The patch of the target covered by this nanobody is built mainly from two helical stretches. Nonpolar side chains form a strip across it, and charged ones, both positive and negative, stand around that strip. A binder therefore has to offer greasy surface in some places and matching charge or hydrogen bonds in others. The target is a bacterial DUF2164 domain-containing protein, a family whose name marks its function as unknown. Everything below, structures and outcomes alike, was computed by models, and no experiment has tested any of it.

Target sequence: MIMKLEKDTERYLLDSIKRFFGEEMEMPVGDLKAMQILDFFVGEMGPSIYNQAIVDAQAYFTEKVSDLAGVHNQAEFDYWKKR

Starting nanobody: QVQLQESGGGLVQAGGSLTLSCAVSGLTSSTHAMGWFRQAPGKEREFVAAIFWDDGSTYYTDSVKGRFTISRDNAKNTVFLQMNSLKPEDTAVYYCAASDTTTISLLTRPELYDYWGQGTQVTVSS

This is the structural model for those sequences.
Amino acid sequence: MIMKLEKDTERYLLDSIKRFFGEEMEMPVGDLKAMQILDFFVGEMGPSIYNQAIVDAQAYFTEKVSDLAGVHNQAEFDYWKKR
Amino acid sequence: QVQLQESGGGLVQAGGSLTLSCAVSGLTSSTHAMGWFRQAPGKEREFVAAIFWDDGSTYYTDSVKGRFTISRDNAKNTVFLQMNSLKPEDTAVYYCAASDTTTISLLTRPELYDYWGQGTQVTVSS
């Protein structure tokens, strides 16, 4: 599955890749290598990150569904009680 | 049908200049990017430059940046590659190609270009 990033997001990430390799790795890369690196990360790492995010989201919603009745309840059988 | 035809190749001395043209016919609203690739003898086809049709943004392989300029003429549906300061290692068959991708990082992948020209030979002598 190929994830599609918006162009403005891609431009930022390409600049970030060039900065990281130049400043932290001391291995300057140009536009072509940055484009290749981004393509590799999106294609190879993207699915694993995406799948973990789905697992985390599922856990969050499962917890919230489990709490629903305890958080959102109304008193029943109360009409004839003291007024 | 999208059809592409390159012209402008030839023999030139090192340090010289050439302009390649790619005439585009049948351009559709799904065509988003145009690219130039090149193939030297015994090597695989490699990315040279690309331009997005909508915003005109351009991208280059590292070895040609500053020497080559990709541009377009929307009125004539033509894409150009201006090649300056040519070197013997620029010798190759140059191909024009068209893609429906909108993703910058995919511009370098020849398999994502659906339409190709026949190629024009550029030879740079030392």
């Amino acid at each position: 599955m190929i994830m599609k990033l918006e162009k403005d997001t891609e431009r930022y990430l390409l600049d970030s890749i060039k900065r990281f390799f130049g400043e932290e790795m001391e291995m300057p890369v140009g536009d072509l290598k940055a484009m290749q690196i981004l393509d590799f990360f999106v294609g190879e790492m993207g699915p694993s990150i995406y799948n973990q995010a789905i697992v985390d989201a599922q856990a969050y919603f499962t917890e919230k569904v489990s709490d629903l009745a305890g958080v959102h309840n109304q008193a029943e059988f109360d009409y004839w009680k003291k007024r | 049908q999208v059809q592409l035809q390159e012209s402008g190749g030839g023999l030139v001395q090192a340090g010289g200049s050439l302009t390649l043209s790619c005439a585009v016919s049948g351009l559709t609203s799904s065509t988003h990017a145009m690219g130039w690739f090149r193939q030297a003898p015994g090597k695989e086809r490699e990315f040279v430059a690309a331009i997005f049709w909508d915003d005109g943004s351009t991208y280059y392989t590292d070895s040609v940046k500053g020497r080559f300029t990709i541009s377009r003429d929307n009125a004539k549906n033509t894409v150009f590659l201006q090649m300056n300061s040519l070197k013997p290692e620029d010798t190759a068959v140059y191909y024009c190609a068209a893609s429906d991708t909108t993703t910058i990082s995919l511009l370098t992948r020849p398999e994502l270009y659906d339409y190709w020209g026949q190629g024009t030979q550029v030879t740079v002598s030392s």

Nanobody residues are numbered straight along the chain, not by an antibody scheme. On the target, K7, E10, R11 and L14 lie on one helical stretch, and D31, L32, M35, L38 and D39 on the other, with G30 in a loop beside it. In the starting model, the binder's second loop (CDR2) faced K7 and R11: F52 lay against K7, D54 and D55 formed salt bridges there, and S57 and Y59 hydrogen-bonded to R11. Its third loop (CDR3) ran across both stretches, with I104 near L14, S105 at E10, and R109 paired with D39. Framework residues D62 and K65 held the D31 end.

The first step combined F52Y + Y59I + S105E. In the parent, binder F52 rested on target K7, Y59 hydrogen-bonded to R11 and touched M35, and S105 hydrogen-bonded to E10 while lying against L38 and D39. The variant was a poorer predicted binder, so the parent stayed. The model gave no dependable placement for it, so new contacts could not be read. One likely reason is charge: E105 would bring a negative group close to the target's own acids, E10 and D39.

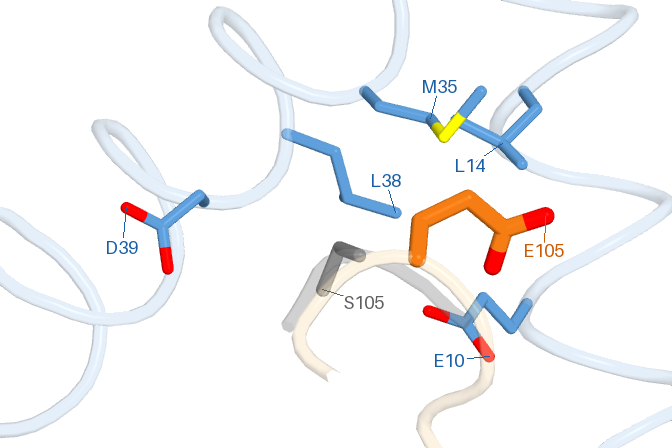
Close-up of S105E near target residues E10, L14, M35, L38 and D39, with the old side chain in gray, the new one in orange and the target's residues in blue. Only one of the repeated predictions is pictured each time, with dashes for its possible hydrogen bonds; some don't hold up in repeat predictions, and the text doesn't count them.

The second step combined I104N + L106I + L107Y, all in CDR3. Binder I104 had lain against target K7, E10 and L14, with its backbone hydrogen-bonded to E10; L106 had only grazed D39, and L107 had rested on M35. The substitutions were predicted to impair binding, and the parent was kept. Again the variant's position was uncertain. Polar N104 probably suited the neighborhood of L14 less well than isoleucine had.

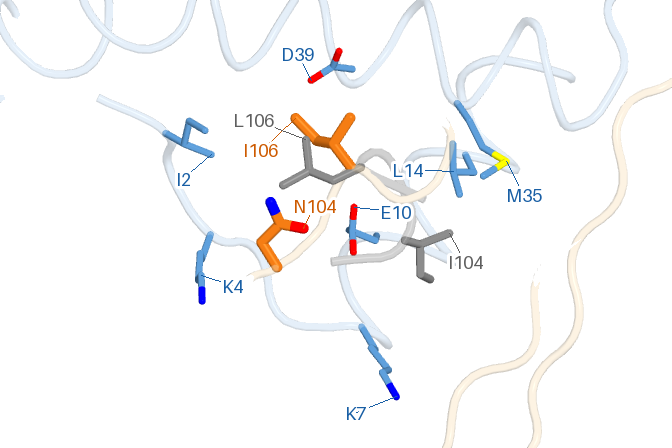
Close-up of I104N and L106I, laid onto the earlier design's pose, near target residues I2, K4, K7, E10, L14, M35 and D39.

The third step combined T103I + I104V + T108Y. Binder T103 had made only slight contact with target K4 and E10, I104 held the place just described, and T108 had lain against L32 and M35. Predicted affinity rose by a large margin, and this variant became the parent. I103 now rested on K4, while V104 kept all of the old contacts at its position. Y108 still covered L32 and M35, reached Q36 and D39 as well, and hydrogen-bonded to D39. Nearby, F47 came to rest on M35, Y59 touched D31, and the backbone of Y60 hydrogen-bonded to D31, though L107 let go of M35. Tyrosine's larger, aromatic yet polar side chain plausibly helped at 108, but the three changes were not separated.

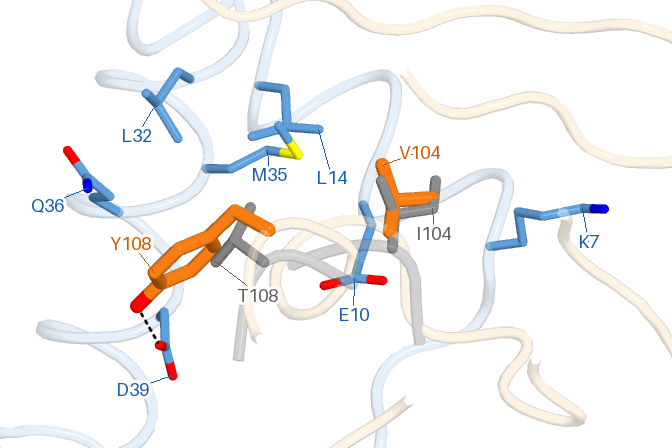
Close-up of I104V and T108Y near target residues K7, E10, L14, L32, M35, Q36 and D39.

The fourth step combined H32Q + F52Y + S57I. In the parent, binder H32 had no lasting contact with the target, F52 lay on K7, and S57 hydrogen-bonded to R11. The result was a better predicted binder, and it became the parent. Y52 stayed on K7, Q32 came just within reach of K7, and I57 exchanged the hydrogen bond for packing against R11. I103 also gained contact with E10. Isoleucine's greater bulk may have covered R11 better than serine did, although the credit cannot be assigned to one substitution.

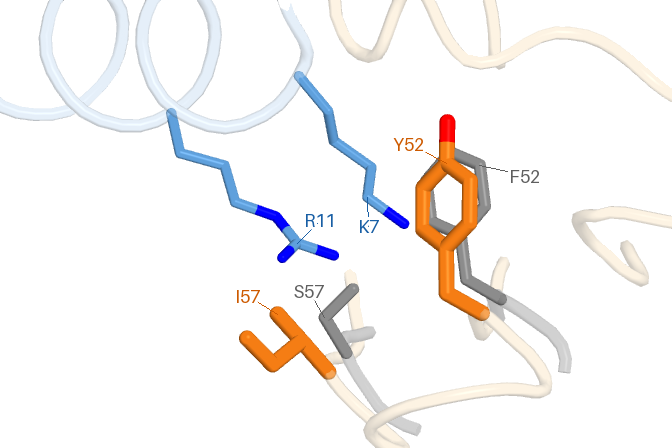
Close-up of F52Y and S57I beside target residues K7 and R11.

The fifth step combined T101Y + V104R + Y108G. Binder T101 had no steady contact, V104 lay against target E10 and L14, and Y108 covered L32, M35, Q36 and D39 with a hydrogen bond to D39. Predicted affinity fell sharply, and the parent remained. No trustworthy pose emerged. Glycine has no side chain with which to replace tyrosine's contacts, which is probably part of the loss.

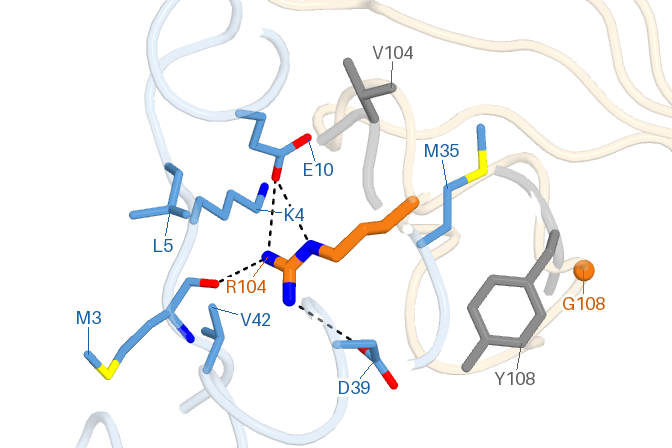
Close-up of V104R and Y108G near target residues M3, K4, L5, E10, M35, D39 and V42.

The sixth step combined Y52H + S105A + Y108H. Binder Y52 lay on target K7; S105 hydrogen-bonded to E10 through both backbone and side chain, and touched M35 and L38; Y108 was placed as before. The variant was a far poorer predicted binder, leaving the parent in place. H52 kept K7 and added a hydrogen bond to R11, but A105 retained only the backbone bond to E10, and H108 lost D39 altogether. F47 also came away from M35, and I103 from E10, while Y59 gained M35. The missing polar contacts with E10 and D39 likely outweighed the new one at R11.

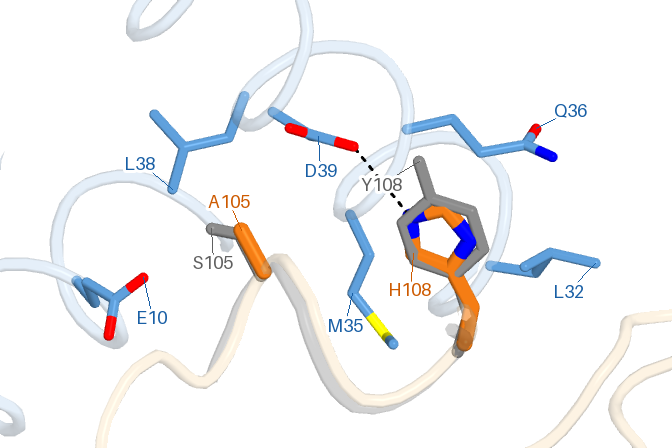
Close-up of S105A and Y108H near target residues E10, L32, M35, Q36, L38 and D39.

The seventh step combined I103Q + L106M. Binder I103 rested on target K4 and E10, and L106 on M1 and D39. Predicted affinity was essentially unchanged, and the parent was retained. Q103 kept K4 but not E10, M106 made only passing contact with D39, and S105 drew away from M35. Those lost contacts were perhaps peripheral, since giving them up cost nothing noticeable in the prediction.

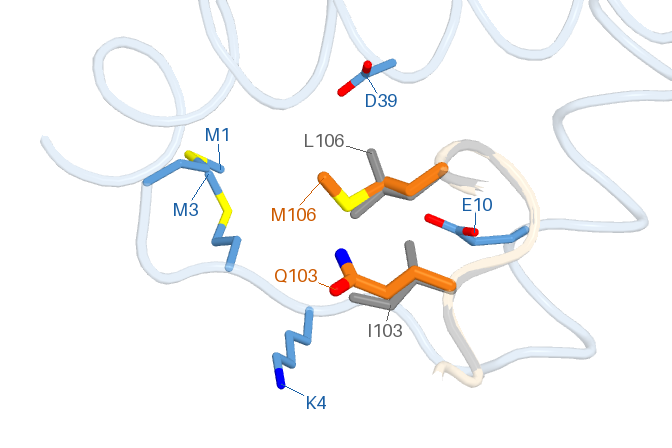
Close-up of I103Q and L106M near target residues M1, M3, K4, E10 and D39.

The eighth step combined D55Y + I57Y + Y59R, all in CDR2. In the parent, binder D55 formed a salt bridge with target R11, I57 lay against R11, and Y59 hydrogen-bonded to R11 and touched D31. The trio was predicted to impair binding severely, so the parent held. Its pose could not be trusted. Charge offers a simple explanation: the set removed a negative partner of R11 and added a positive side chain nearby.

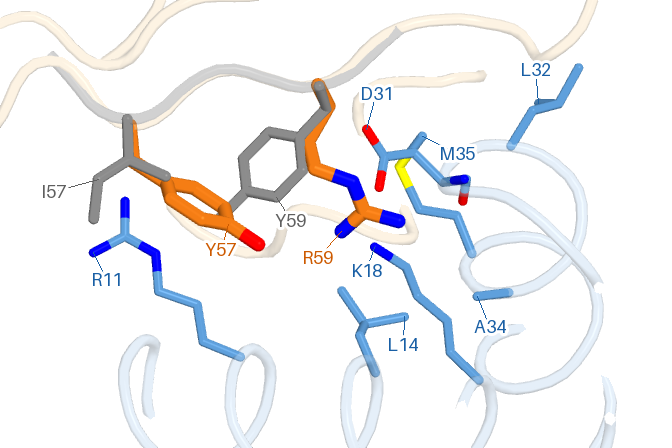
Close-up of I57Y and Y59R, laid onto the earlier design's pose, near target residues R11, L14, K18, D31, L32, A34 and M35.

The ninth step combined Y59D + I103F + Y108I. Binder Y59 bridged target R11 and D31, I103 lay on K4 and E10, and Y108 spanned L32 to D39. This was a much poorer predicted binder, and the parent was unchanged. With no reliable placement, the contacts could not show which substitution mattered most. Isoleucine's side chain cannot form the hydrogen bond to D39 that tyrosine had made, a probable contributor.

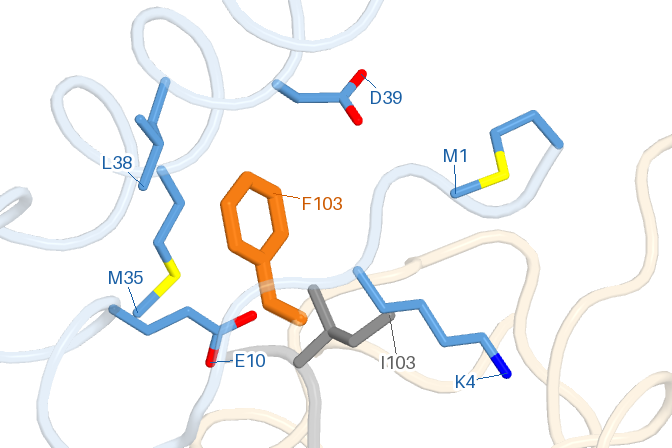
Close-up of I103F near target residues M1, K4, E10, M35, L38 and D39.

The tenth step combined D54W + L106F + R109H. Binder D54 formed a salt bridge with target K7, L106 lay against M1 and D39, and R109 formed a salt bridge with D39. Predicted affinity dropped steeply; the parent carried on. The model was unsure where the variant sat. Tryptophan cannot pair with K7's charge, and histidine is usually a weaker positive partner than arginine, so lost charge pairing is the likely cause.

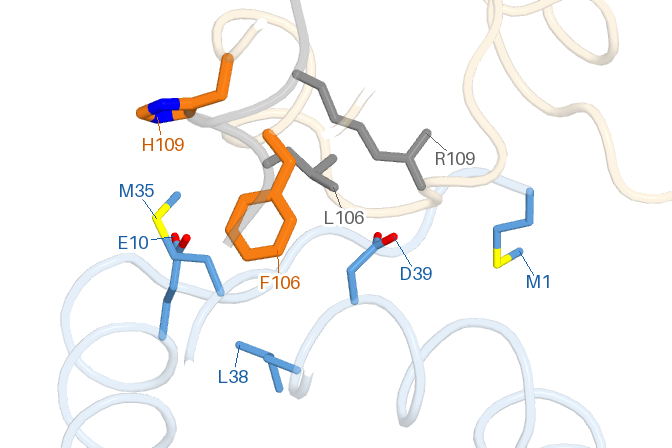
Close-up of L106F and R109H near target residues M1, E10, M35, L38 and D39.

The eleventh step combined Q32E + V104R + L106F. Binder Q32 made marginal contact with target K7, V104 lay against E10 and L14, and L106 touched M1 and D39. Binding was predicted to be greatly impaired, and the parent was not replaced. F106 found E10, L38 and D39, but E32 and R104 had no steady contact. Y59 gave up its hydrogen bond to R11 for L14 and M35, T61 left L32, I103 left E10, and Y52 hydrogen-bonded to E10. Long, charged R104 probably fitted poorly where a small nonpolar side chain had met L14.

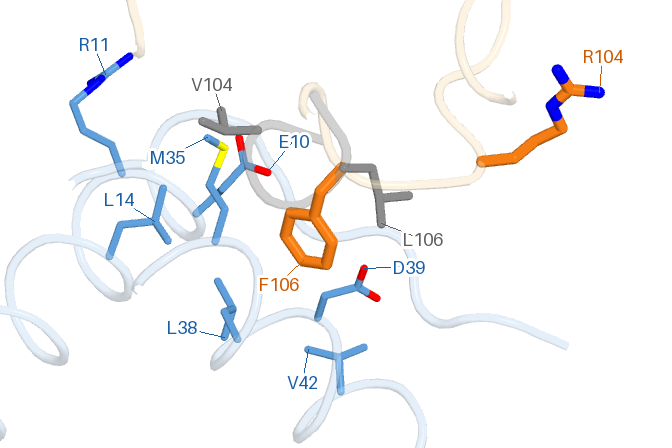
Close-up of V104R and L106F near target residues E10, R11, L14, M35, L38, D39 and V42.

The twelfth step combined L106W + L112E. Binder L106 rested on target M1 and D39, while L112 had no steady contact. The pair was predicted to improve binding, and it became the parent. W106 now lay against K4 instead, E112 still touched nothing on the target, and I103 lost E10. Tryptophan's broad aromatic surface may suit K4's long, positively charged side chain. The contacts do not reveal what, if anything, E112 contributed.

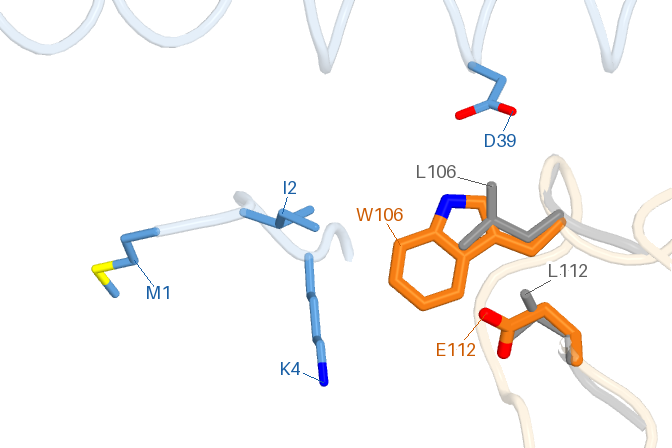
Close-up of L106W and L112E near target residues M1, I2, K4 and D39.

The thirteenth step combined Y52Q + L107V. Binder Y52 lay on target K7, and L107 only brushed M35. The variant was a far poorer predicted binder, and the parent stood. Q52 left K7 for a faint contact with R11, whereas V107 settled on M35. Y59 also gained M35 and I103 regained E10, but T61 lost L32, V104 lost L14 and S105 lost M35. Glutamine has no aromatic ring to lay against K7, a plausible reason for part of the decline.

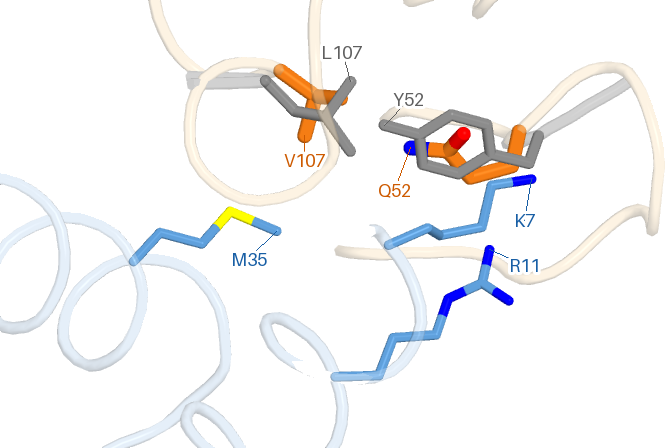
Close-up of Y52Q and L107V near target residues K7, R11 and M35.

The fourteenth step combined D54F + T102I + I103F. Binder D54 formed its salt bridge with target K7, T102 lightly touched K7, and I103 rested on K4. Predicted affinity fell heavily, and the parent was kept. No clear pose was available. Phenylalanine at 54 carries no charge to pair with K7, which may explain some of the loss.

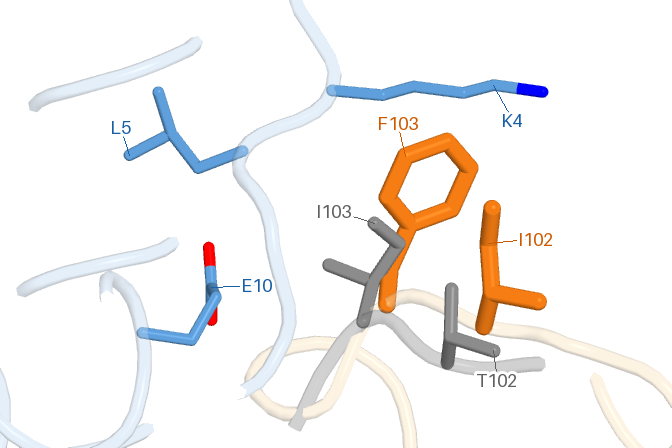
Close-up of T102I and I103F, laid onto the earlier design's pose, near target residues K4, L5 and E10.

The fifteenth step combined Y59E + Y108R. Binder Y59 hydrogen-bonded to target R11 and touched D31; Y108 covered L32, M35, Q36 and D39 and hydrogen-bonded to D39. The double substitution was predicted to impair binding strongly, and the parent survived. Its placement was too uncertain to interpret. Both changes removed an aromatic ring, so lost packing is a reasonable suspicion.

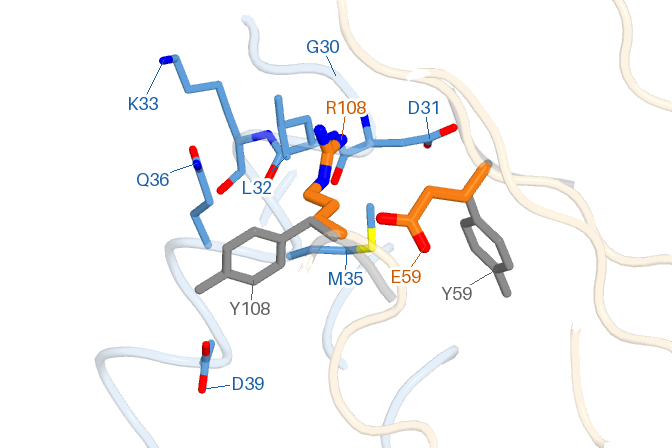
Close-up of Y59E and Y108R, laid onto the earlier design's pose, near target residues G30, D31, L32, K33, M35, Q36 and D39.

The sixteenth step combined I57S + T102D + W106L. Binder I57 lay against target R11, T102 barely met K7, and W106 rested on K4. The outcome was a much poorer predicted binder, and the parent was not displaced. L106 gained M35, L38, D39 and a backbone hydrogen bond to E10, and D54 now paired with R11. Yet S57 hardly met R11, Y59 lost its hydrogen bond there, T61 left L32, and D62 left G30. Smaller S57 probably covered R11 less well, but the contacts alone do not account for so large a fall.

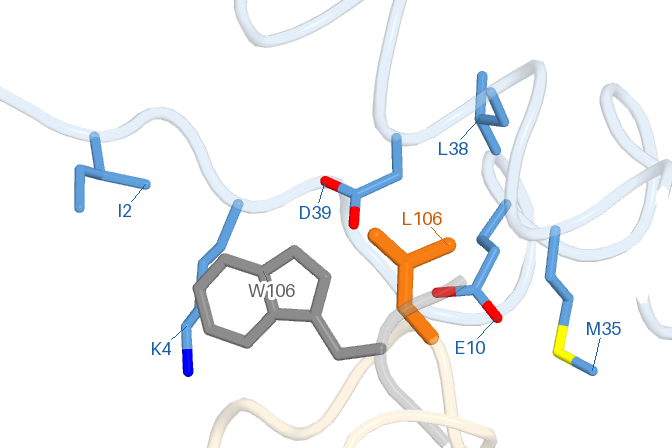
Close-up of W106L near target residues I2, K4, E10, M35, L38 and D39.

The best design was therefore the parent from the twelfth step, predicted to bind far better than the starting nanobody. Its modelled interface carried only moderate confidence.

Final nanobody: QVQLQESGGGLVQAGGSLTLSCAVSGLTSSTQAMGWFRQAPGKEREFVAAIYWDDGITYYTDSVKGRFTISRDNAKNTVFLQMNSLKPEDTAVYYCAASDTTIVSWLYRPEEYDYWGQGTQVTVSS

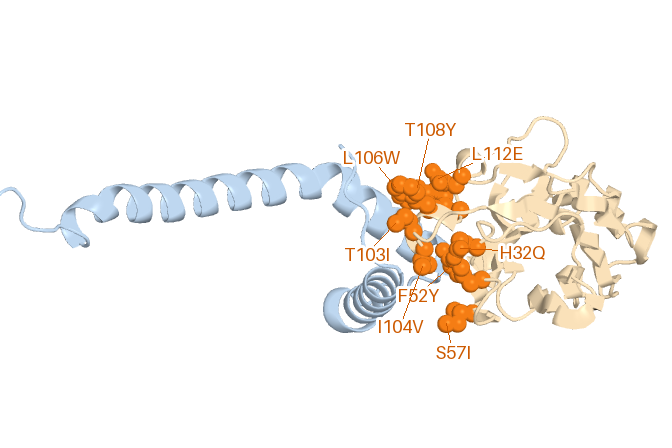
The whole final complex, with the target in pale blue, the binder in pale orange and the side chains that differ from the start as orange spheres.

Taken together, the predictions favored a binder that matches this target's charges while covering its nonpolar strip. Because every step joined several substitutions, these lessons describe patterns, not isolated effects. Across from K7 and R11, they favored keeping acids at binder positions 54 and 55; aromatic replacements appeared only in variants that fared far worse. Position 52 seemed to want an aromatic ring over K7, with tyrosine in the best design, and position 57 favored isoleucine against R11 over serine or tyrosine. Y59, which links R11 and D31, was best left alone: nonpolar, acidic and basic replacements all came with losses.

In CDR3, position 104 favored a compact nonpolar side chain near L14, not asparagine or arginine. S105 was best kept for its hydrogen bonds to E10, and R109 for its charge opposite D39. Position 108 favored tyrosine, which could cover L32 and M35 and still hydrogen-bond to D39; glycine, histidine, isoleucine and arginine all accompanied large losses. Near K4, tryptophan at 106 looked favorable, while position 103 accepted isoleucine and perhaps glutamine, but phenylalanine appeared only in failing sets. D62 and K65 were never varied, so their contacts around G30 and D31 are sensible to preserve, though their importance remains untested even in the models.